The target was a phosphoribosyltransferase domain-containing protein from Pseudomonadaceae.

Target sequence: MRLLVNTTRQADLAGPALAEAHRNVGRRLAGSVARHLLLEDIAINHVAGASTGVRVKAGSEPIIVALMRAGLFVAEGIWSSLPGSSFVLHSEDSSLAELPAKGRTVVVVDSVINTGRSIREVLNAIEPLQPSSIAVATLVAYRRHLKVLVDAFPTVDFHIARVSDRSYVGQGSTDTGARLFGTTSWKCEA

Starting nanobody, numbered sequentially: QVQLQESGGGLVQAGGSLRLSCAASGRLSSNYVMGWFRQAPGKEREFVTAIRLSGGSTNYADSVKGRFTISRDNAKNTAYLQMNSLKPEDTAVYYCAGLVALAGDGDIVSAYWGQGTQVTVSS

Modelled complex:
Amino acid sequence: MRLLVNTTRQADLAGPALAEAHRNVGRRLAGSVARHLLLEDIAINHVAGASTGVRVKAGSEPIIVALMRAGLFVAEGIWSSLPGSSFVLHSEDSSLAELPAKGRTVVVVDSVINTGRSIREVLNAIEPLQPSSIAVATLVAYRRHLKVLVDAFPTVDFHIARVSDRSYVGQGSTDTGARLFGTTSWKCEA
Amino acid sequence: QVQLQESGGGLVQAGGSLRLSCAASGRLSSNYVMGWFRQAPGKEREFVTAIRLSGGSTNYADSVKGRFTISRDNAKNTAYLQMNSLKPEDTAVYYCAGLVALAGDGDIVSAYWGQGTQVTVSS
Repeated sequence: MRLLVNTTRQADLAGPALAEAHRNVGRRLAGSVARHLLLEDIAINHVAGASTGVRVKAGSEPIIVALMRAGLFVAEGIWSSLPGSSFVLHSEDSSLAELPAKGRTVVVVDSVINTGRSIREVLNAIEPLQPSSIAVATLVAYRRHLKVLVDAFPTVDFHIARVSDRSYVGQGSTDTGARLFGTTSWKCEA
Repeated sequence: QVQLQESGGGLVQAGGSLRLSCAASGRLSSNYVMGWFRQAPGKEREFVTAIRLSGGSTNYADSVKGRFTISRDNAKNTAYLQMNSLKPEDTAVYYCAGLVALAGDGDIVSAYWGQGTQVTVSS
């Protein structure tokens, strides 16, 4: 995990190469997130003969909610690693009220938890939908704000690739979304 | 906020047994590690045992290995400490702890404590 996260911290990495680094962290986080899935036994046709395997319990398949736009590539890494999972792209303009979350694991994904405001708003929208469990997955979180979220949501499972003791605000050329999508010069002109 | 309540302390003769309970105020995520610390008069609080809510792995201080057993009932949001072969040196206030351990480095992000329960082992 630490090696994969260090690749995402390189200041000269941007665009598709940075996006792939975020996907790699997401693929690793999927192993941690998978522990919350409801499983059922199935018969499998192994090369050594019939055997018992597992699948996600029918009707409980996970929903991956990517917080746009910076959360997209971590979320893709998680989604592509969890068979049967659905992928939802969420922005401030969209509503989660109709999300079919009841009885499912919902995984909320962002690249950075700074203040935790966006995560808190999404968690407050999802909890009333009666999911079987809620997980939050991120690349990096600021410790003090993460503590506030953890204390506020004791039933939510947090999967954080790196906890940082440094407070930071990404703006213009340092904004994670702008670096990922190659739009840093667009924000600098504003 | 998470609240923890211990019970089951008391007076017992050496060689005897006690079972401590720690009830959480509600369901806890798998980020939590539940356990016990103890503080004898005039000494610092010391680690006794813990159980990870993810996977149920346990850890014990050397002084209690083989005598104490930690377990959990997920349905009741309760952790248990079975204390056998008790010694006068086990006399202390026992504190339940709930620790939130996150990230690959096992960083503790938050910690909760019960009010403590007295265990007294007479010779």

Every structure and binding effect here was computed, and none was measured.

## Round 1: p.Leu102Ala

The interaction made by the p.Leu102Ala variant lost much of its predicted strength against the starting design. Leu102, in the binder's CDR3 loop, had nestled against the target's Leu146 and Ile160. With alanine, no reliable pose emerged, probably because a methyl group could not cover that hydrophobic patch.

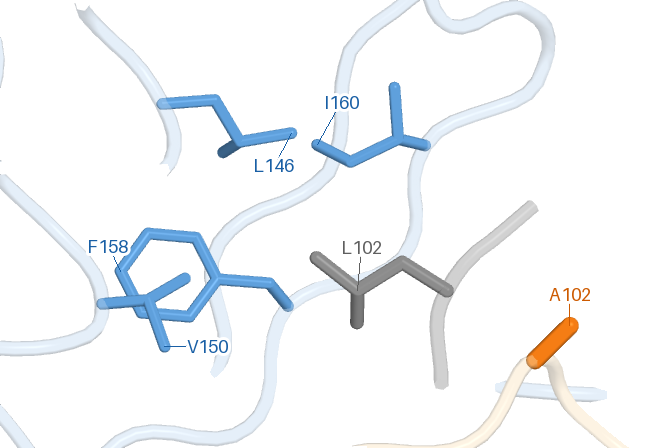
p.Leu102Ala laid onto the earlier pose near Leu146 and Ile160, with the old side chain gray, the new one orange and target residues blue. Here and below, any dashes link polar atoms that lie close in one sampled model; the discussion ignores those that don't recur across predictions.

## Round 2: p.Tyr32Ala and p.Ser110Ala

Consider p.Tyr32Ala with p.Ser110Ala. Predicted affinity was sharply lowered. In CDR1, Tyr32 had rested on the target's Pro154; in CDR3, Ser110 had touched the target's Lys147 and hydrogen-bonded to Asp151. The variant could not be placed confidently, and either truncation might have been responsible.

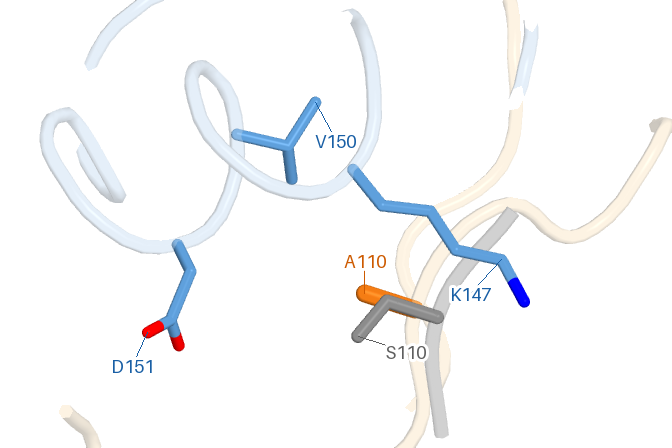
p.Ser110Ala with the target's Lys147, Val150 and Asp151.

## Round 3: p.Ser110Asn

Alone, p.Ser110Asn appeared to render the binder less potent in the model. Asparagine still touched the target's Lys147 but lost the hydrogen bond to Asp151, suggesting that serine's short hydroxyl fitted better. The binder's Val2 and Asp107 also lost their packing against the target.

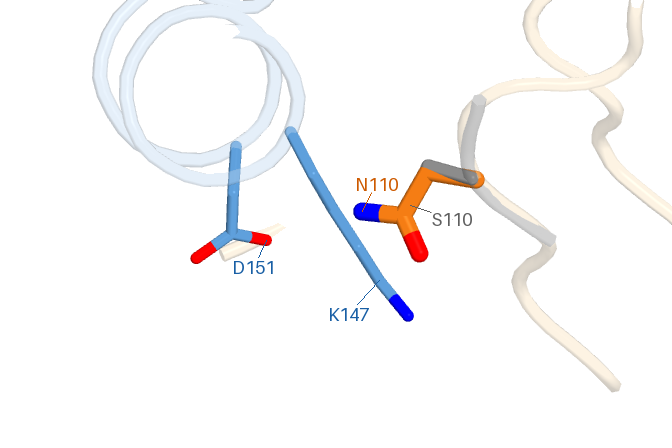
p.Ser110Asn with the target's Lys147 and Asp151.

## Round 4: p.Tyr112Lys

Compared with the running best, p.Tyr112Lys produced tighter predicted binding. In CDR3, tyrosine's hydrogen bond to the target's Asp151 gave way to packing and a salt bridge. That attraction apparently outweighed repulsion from the target's nearby Lys147 and lost packing between the binder's Asp107 and the target's Arg143. This variant became the running best.

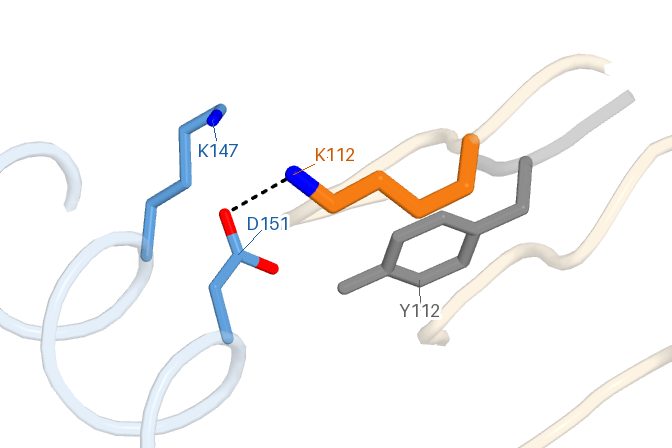
p.Tyr112Lys with the target's Lys147 and Asp151.

## Round 5: p.Ser29Thr

With p.Ser29Thr, the binder was expected to bind far less tightly. Ser29, in CDR1, had lain along the target from Pro154 to Asp157, hydrogen-bonding to the backbones of Pro154 and Val156. Threonine kept a hydroxyl yet gave no dependable pose, so its extra methyl may have crowded a snug site.

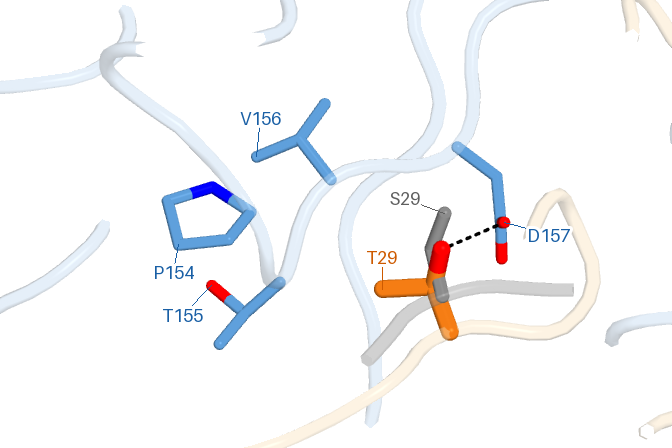
p.Ser29Thr with the target's Pro154 through Asp157.

## Round 6: p.Ser30Arg and p.Val109Ile

With p.Ser30Arg and p.Val109Ile, predicted affinity rose. In CDR1, Arg30 gave up serine's side-chain hydrogen bond to the target's Asp157, kept the backbone one and reached His36. In CDR3, Ile109 kept valine's contacts with the target's Leu146 and Lys147 and added Val163. The binder's Asp107 regained its packing, while Lys112 lost its own.

Broader surface coverage may explain the gain, though neither substitution could be credited alone. Both joined p.Tyr112Lys in the running best.

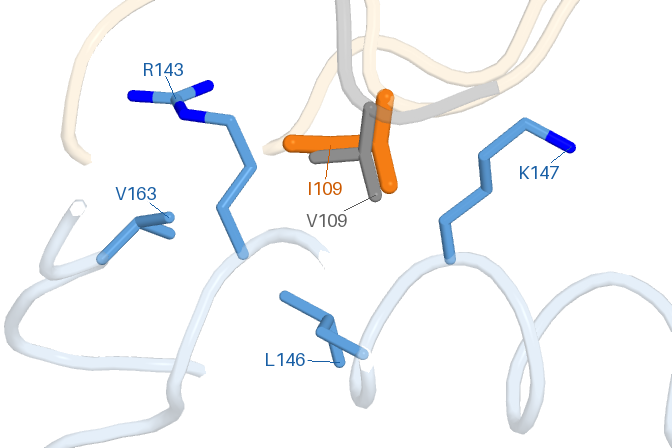
p.Val109Ile with the target's Leu146, Lys147 and Val163.

## Round 7: p.Ser29Lys

The p.Ser29Lys variant lost a great deal of predicted strength against the running best. Where serine had tucked against the target's Pro154 loop, lysine yielded no trustworthy pose. Like threonine, it was probably too big for the space.

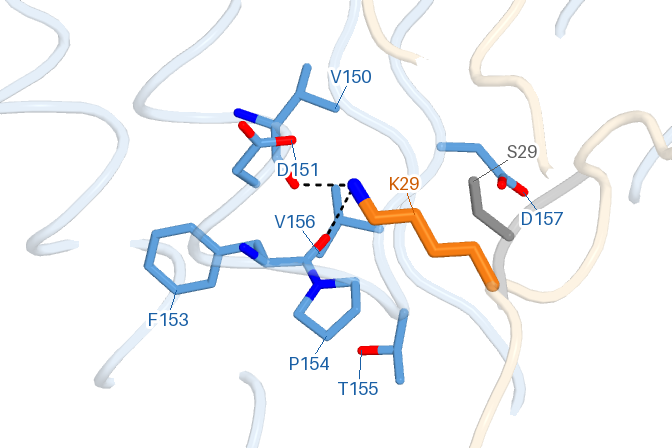
p.Ser29Lys with the target's Pro154 through Asp157.

## Round 8: p.Asp107Tyr

Next came p.Asp107Tyr, and predicted affinity was greatly lowered. Asp107, in CDR3, had formed a salt bridge with the target's Arg143, which the uncharged tyrosine only grazed. The binder's Arg27 also lost a hydrogen bond to the backbone of the target's Thr155. A ring seemed a poor replacement for a charge pair.

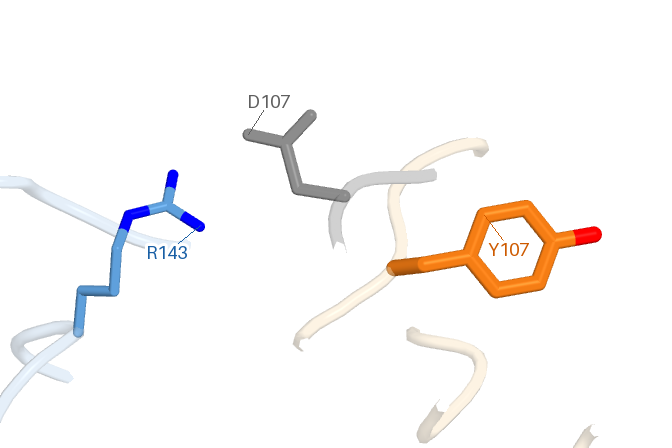
p.Asp107Tyr with the target's Arg143.

## Round 9: p.Asn31Phe and p.Asp107Ile

Together, p.Asn31Phe and p.Asp107Ile appeared to render the modelled binder far less potent. Asn31, in CDR1, had lain against the target's Asp157 and Phe158, hydrogen-bonding to the latter's backbone. Hydrophobic side chains could supply neither that bond nor the salt bridge to the target's Arg143. No convincing pose formed, and the two effects could not be separated.

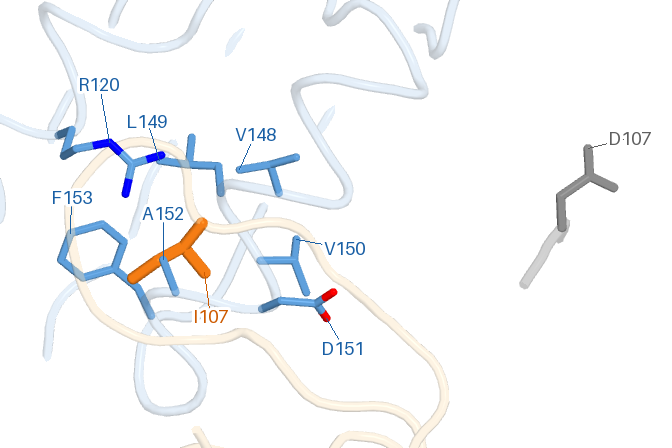
p.Asp107Ile laid onto the earlier pose, with the target's Arg120 and Val148 through Phe153.

## Round 10: p.Ile109Phe

Relative to the running best, p.Ile109Phe produced much looser predicted binding. Isoleucine had fitted against the target's Leu146, Lys147 and Val163, whereas phenylalanine left the pose uncertain. A rigid ring was probably too bulky for a site that accepted valine and isoleucine.

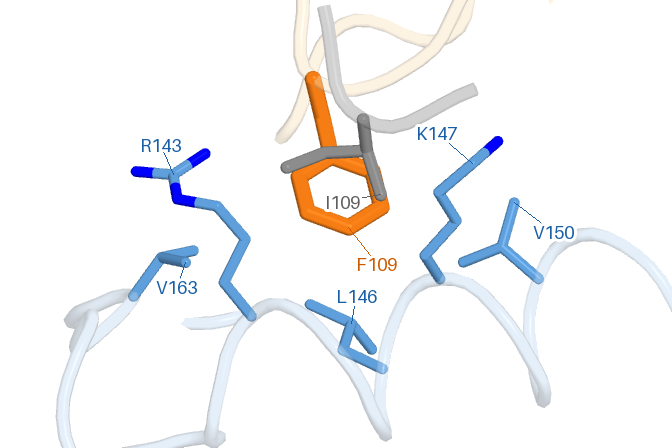
p.Ile109Phe with the target's Leu146, Lys147 and Val163.

## Round 11: p.Arg27Val and p.Ile109Met

With p.Arg27Val and p.Ile109Met, the binder was expected to bind much less tightly. In CDR1, Val27 still touched the target's Thr155 but lacked arginine's hydrogen bond to its backbone. Met109 kept isoleucine's partners. Elsewhere, the binder's Asp107 lost its packing, and Lys112 no longer sat near the target's Lys147. The missing bond or methionine's flexibility may have mattered, but the contacts hardly explained so large a drop.

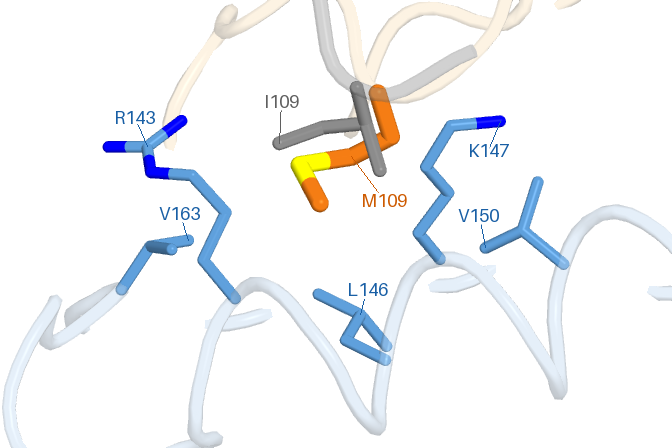
p.Ile109Met with the target's Leu146, Lys147 and Val163.

## Round 12: p.Arg30Tyr and p.Asp107Lys

With p.Arg30Tyr and p.Asp107Lys, predicted affinity fell steeply. Tyr30 kept arginine's contacts and added packing on the target's Asp157, while Lys107 set a positive charge beside the target's Arg143 in place of the salt bridge. The binder's Ser29 and Asn31 gained hydrogen bonds to Asp157, but Arg27 and Ser29 lost those to the backbones of the target's Thr155 and Val156. Charge reversal was a plausible cause, though it was not isolated.

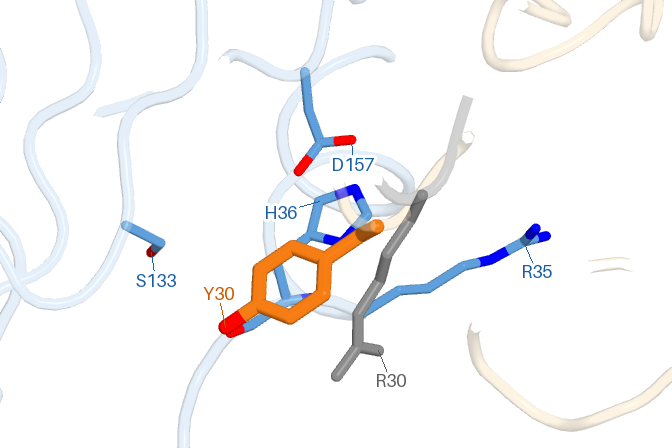
p.Arg30Tyr with the target's His36 and Asp157.

## Round 13: p.Arg27Asn and p.Val100Ile

The variant carrying p.Arg27Asn and p.Val100Ile lost considerable predicted strength. Arg27 had bonded to the target's Thr155, and Val100, in CDR3, had sat against the target's Val150. No credible pose remained. Asparagine may have been too short, isoleucine too large, or both.

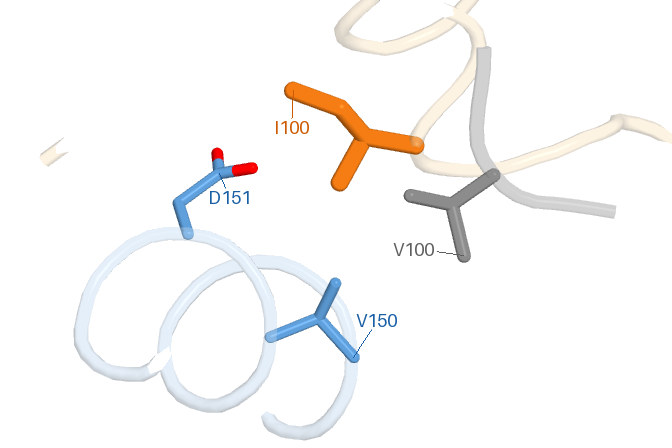
p.Val100Ile laid onto the earlier pose, with the target's Val150 and Asp151.

## Round 14: p.Asn31Lys and p.Leu102Pro

Take p.Asn31Lys with p.Leu102Pro. Predicted affinity was drastically lowered, and the binder's placement became unreliable. Lysine removed the amide that had bonded to the backbone of the target's Phe158. Proline replaced a leucine that by then covered the target's Leu146, Phe158 and Ile160, and it may also have distorted CDR3. Either could have sufficed.

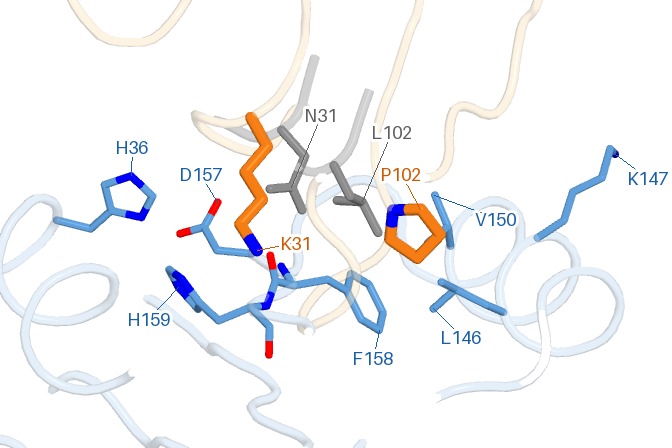
p.Asn31Lys and p.Leu102Pro laid onto the earlier pose, with the target's Leu146, Asp157 and Phe158.

## Round 15: p.Ser29Thr and p.Tyr32Phe

The pairing of p.Ser29Thr and p.Tyr32Phe appeared to render the binder much less potent in the model. Both original residues had met the target's Pro154, and the variant found no settled pose. Since threonine alone had done the same in round 5, this revealed little about tyrosine's hydroxyl.

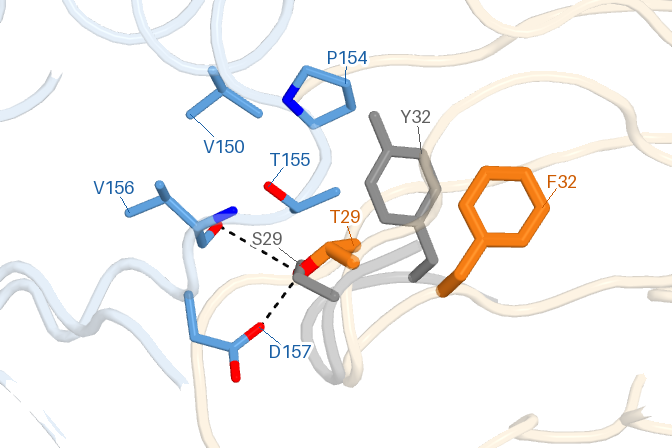
p.Ser29Thr and p.Tyr32Phe with the target's Val150 and Pro154 through Asp157.

## Round 16: p.Tyr32Leu

Against the running best, p.Tyr32Leu produced far looser predicted binding. Leucine made no lasting contact with the target, and the pose shifted. The binder's Val2 and Ser29 lost their packing and backbone bond, respectively, with the target's Pro154, and Arg27 lost its bond to Thr155. Aromatic rings pack well on proline, so tyrosine may have steadied this whole region.

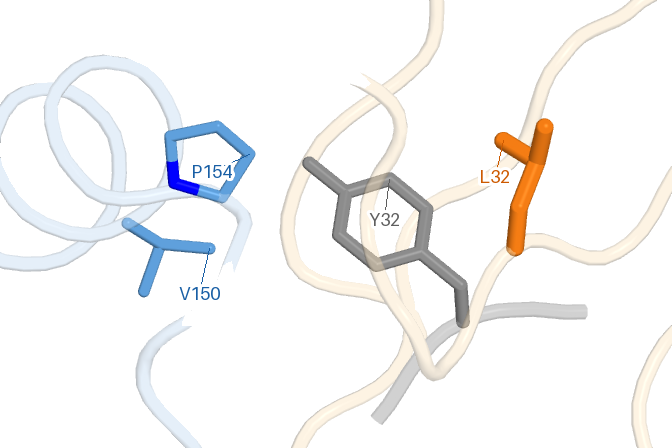
p.Tyr32Leu with the target's Val150 and Pro154.

## The best design and what the predictions favored

The overall best came from round 6 and carried p.Ser30Arg, p.Val109Ile and p.Tyr112Lys. It had a confidently modelled interface and was predicted to bind far better than the starting nanobody.

Final sequence: QVQLQESGGGLVQAGGSLRLSCAASGRLSRNYVMGWFRQAPGKEREFVTAIRLSGGSTNYADSVKGRFTISRDNAKNTAYLQMNSLKPEDTAVYYCAGLVALAGDGDIISAKWGQGTQVTVSS

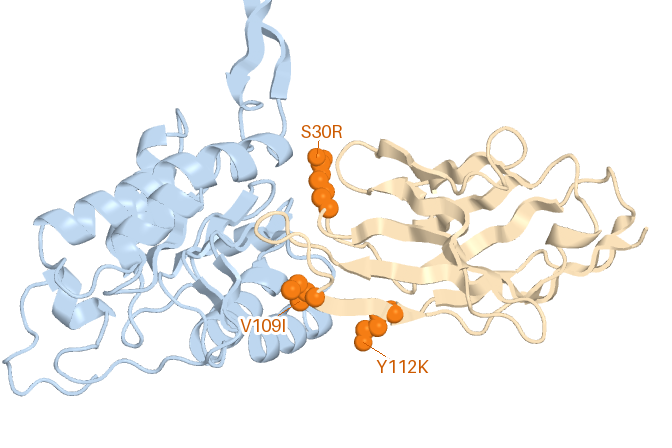
The final complex, with the target pale blue, the binder pale orange and the side chains that differ from the start as orange spheres.

Along the target's Pro154 to Phe158, the predictions favored a close-fitting CDR1, with a small serine at binder position 29 and tyrosine at 32. The backbone hydrogen bonds made by the binder's Arg27 and Asn31, and Arg30's reach to the target's His36, also belonged to the best design, though these positions changed only in pairs.

On the target's hydrophobic patch of Leu146, Val150, Ile160 and Val163, they favored well-sized aliphatic side chains in CDR3: leucine at 102, isoleucine at 109 and, less certainly, valine at 100. Around that patch they favored complementary polar groups: aspartate at binder position 107 for the target's Arg143, and serine at 110 and lysine at 112 for its Asp151.

The predictions argued against enlarging the binder's Ser29, trading Tyr32 for an aliphatic residue, trimming Leu102, putting a ring at 109, replacing the hydroxyl at 110 with an amide, or giving up the negative charge at 107.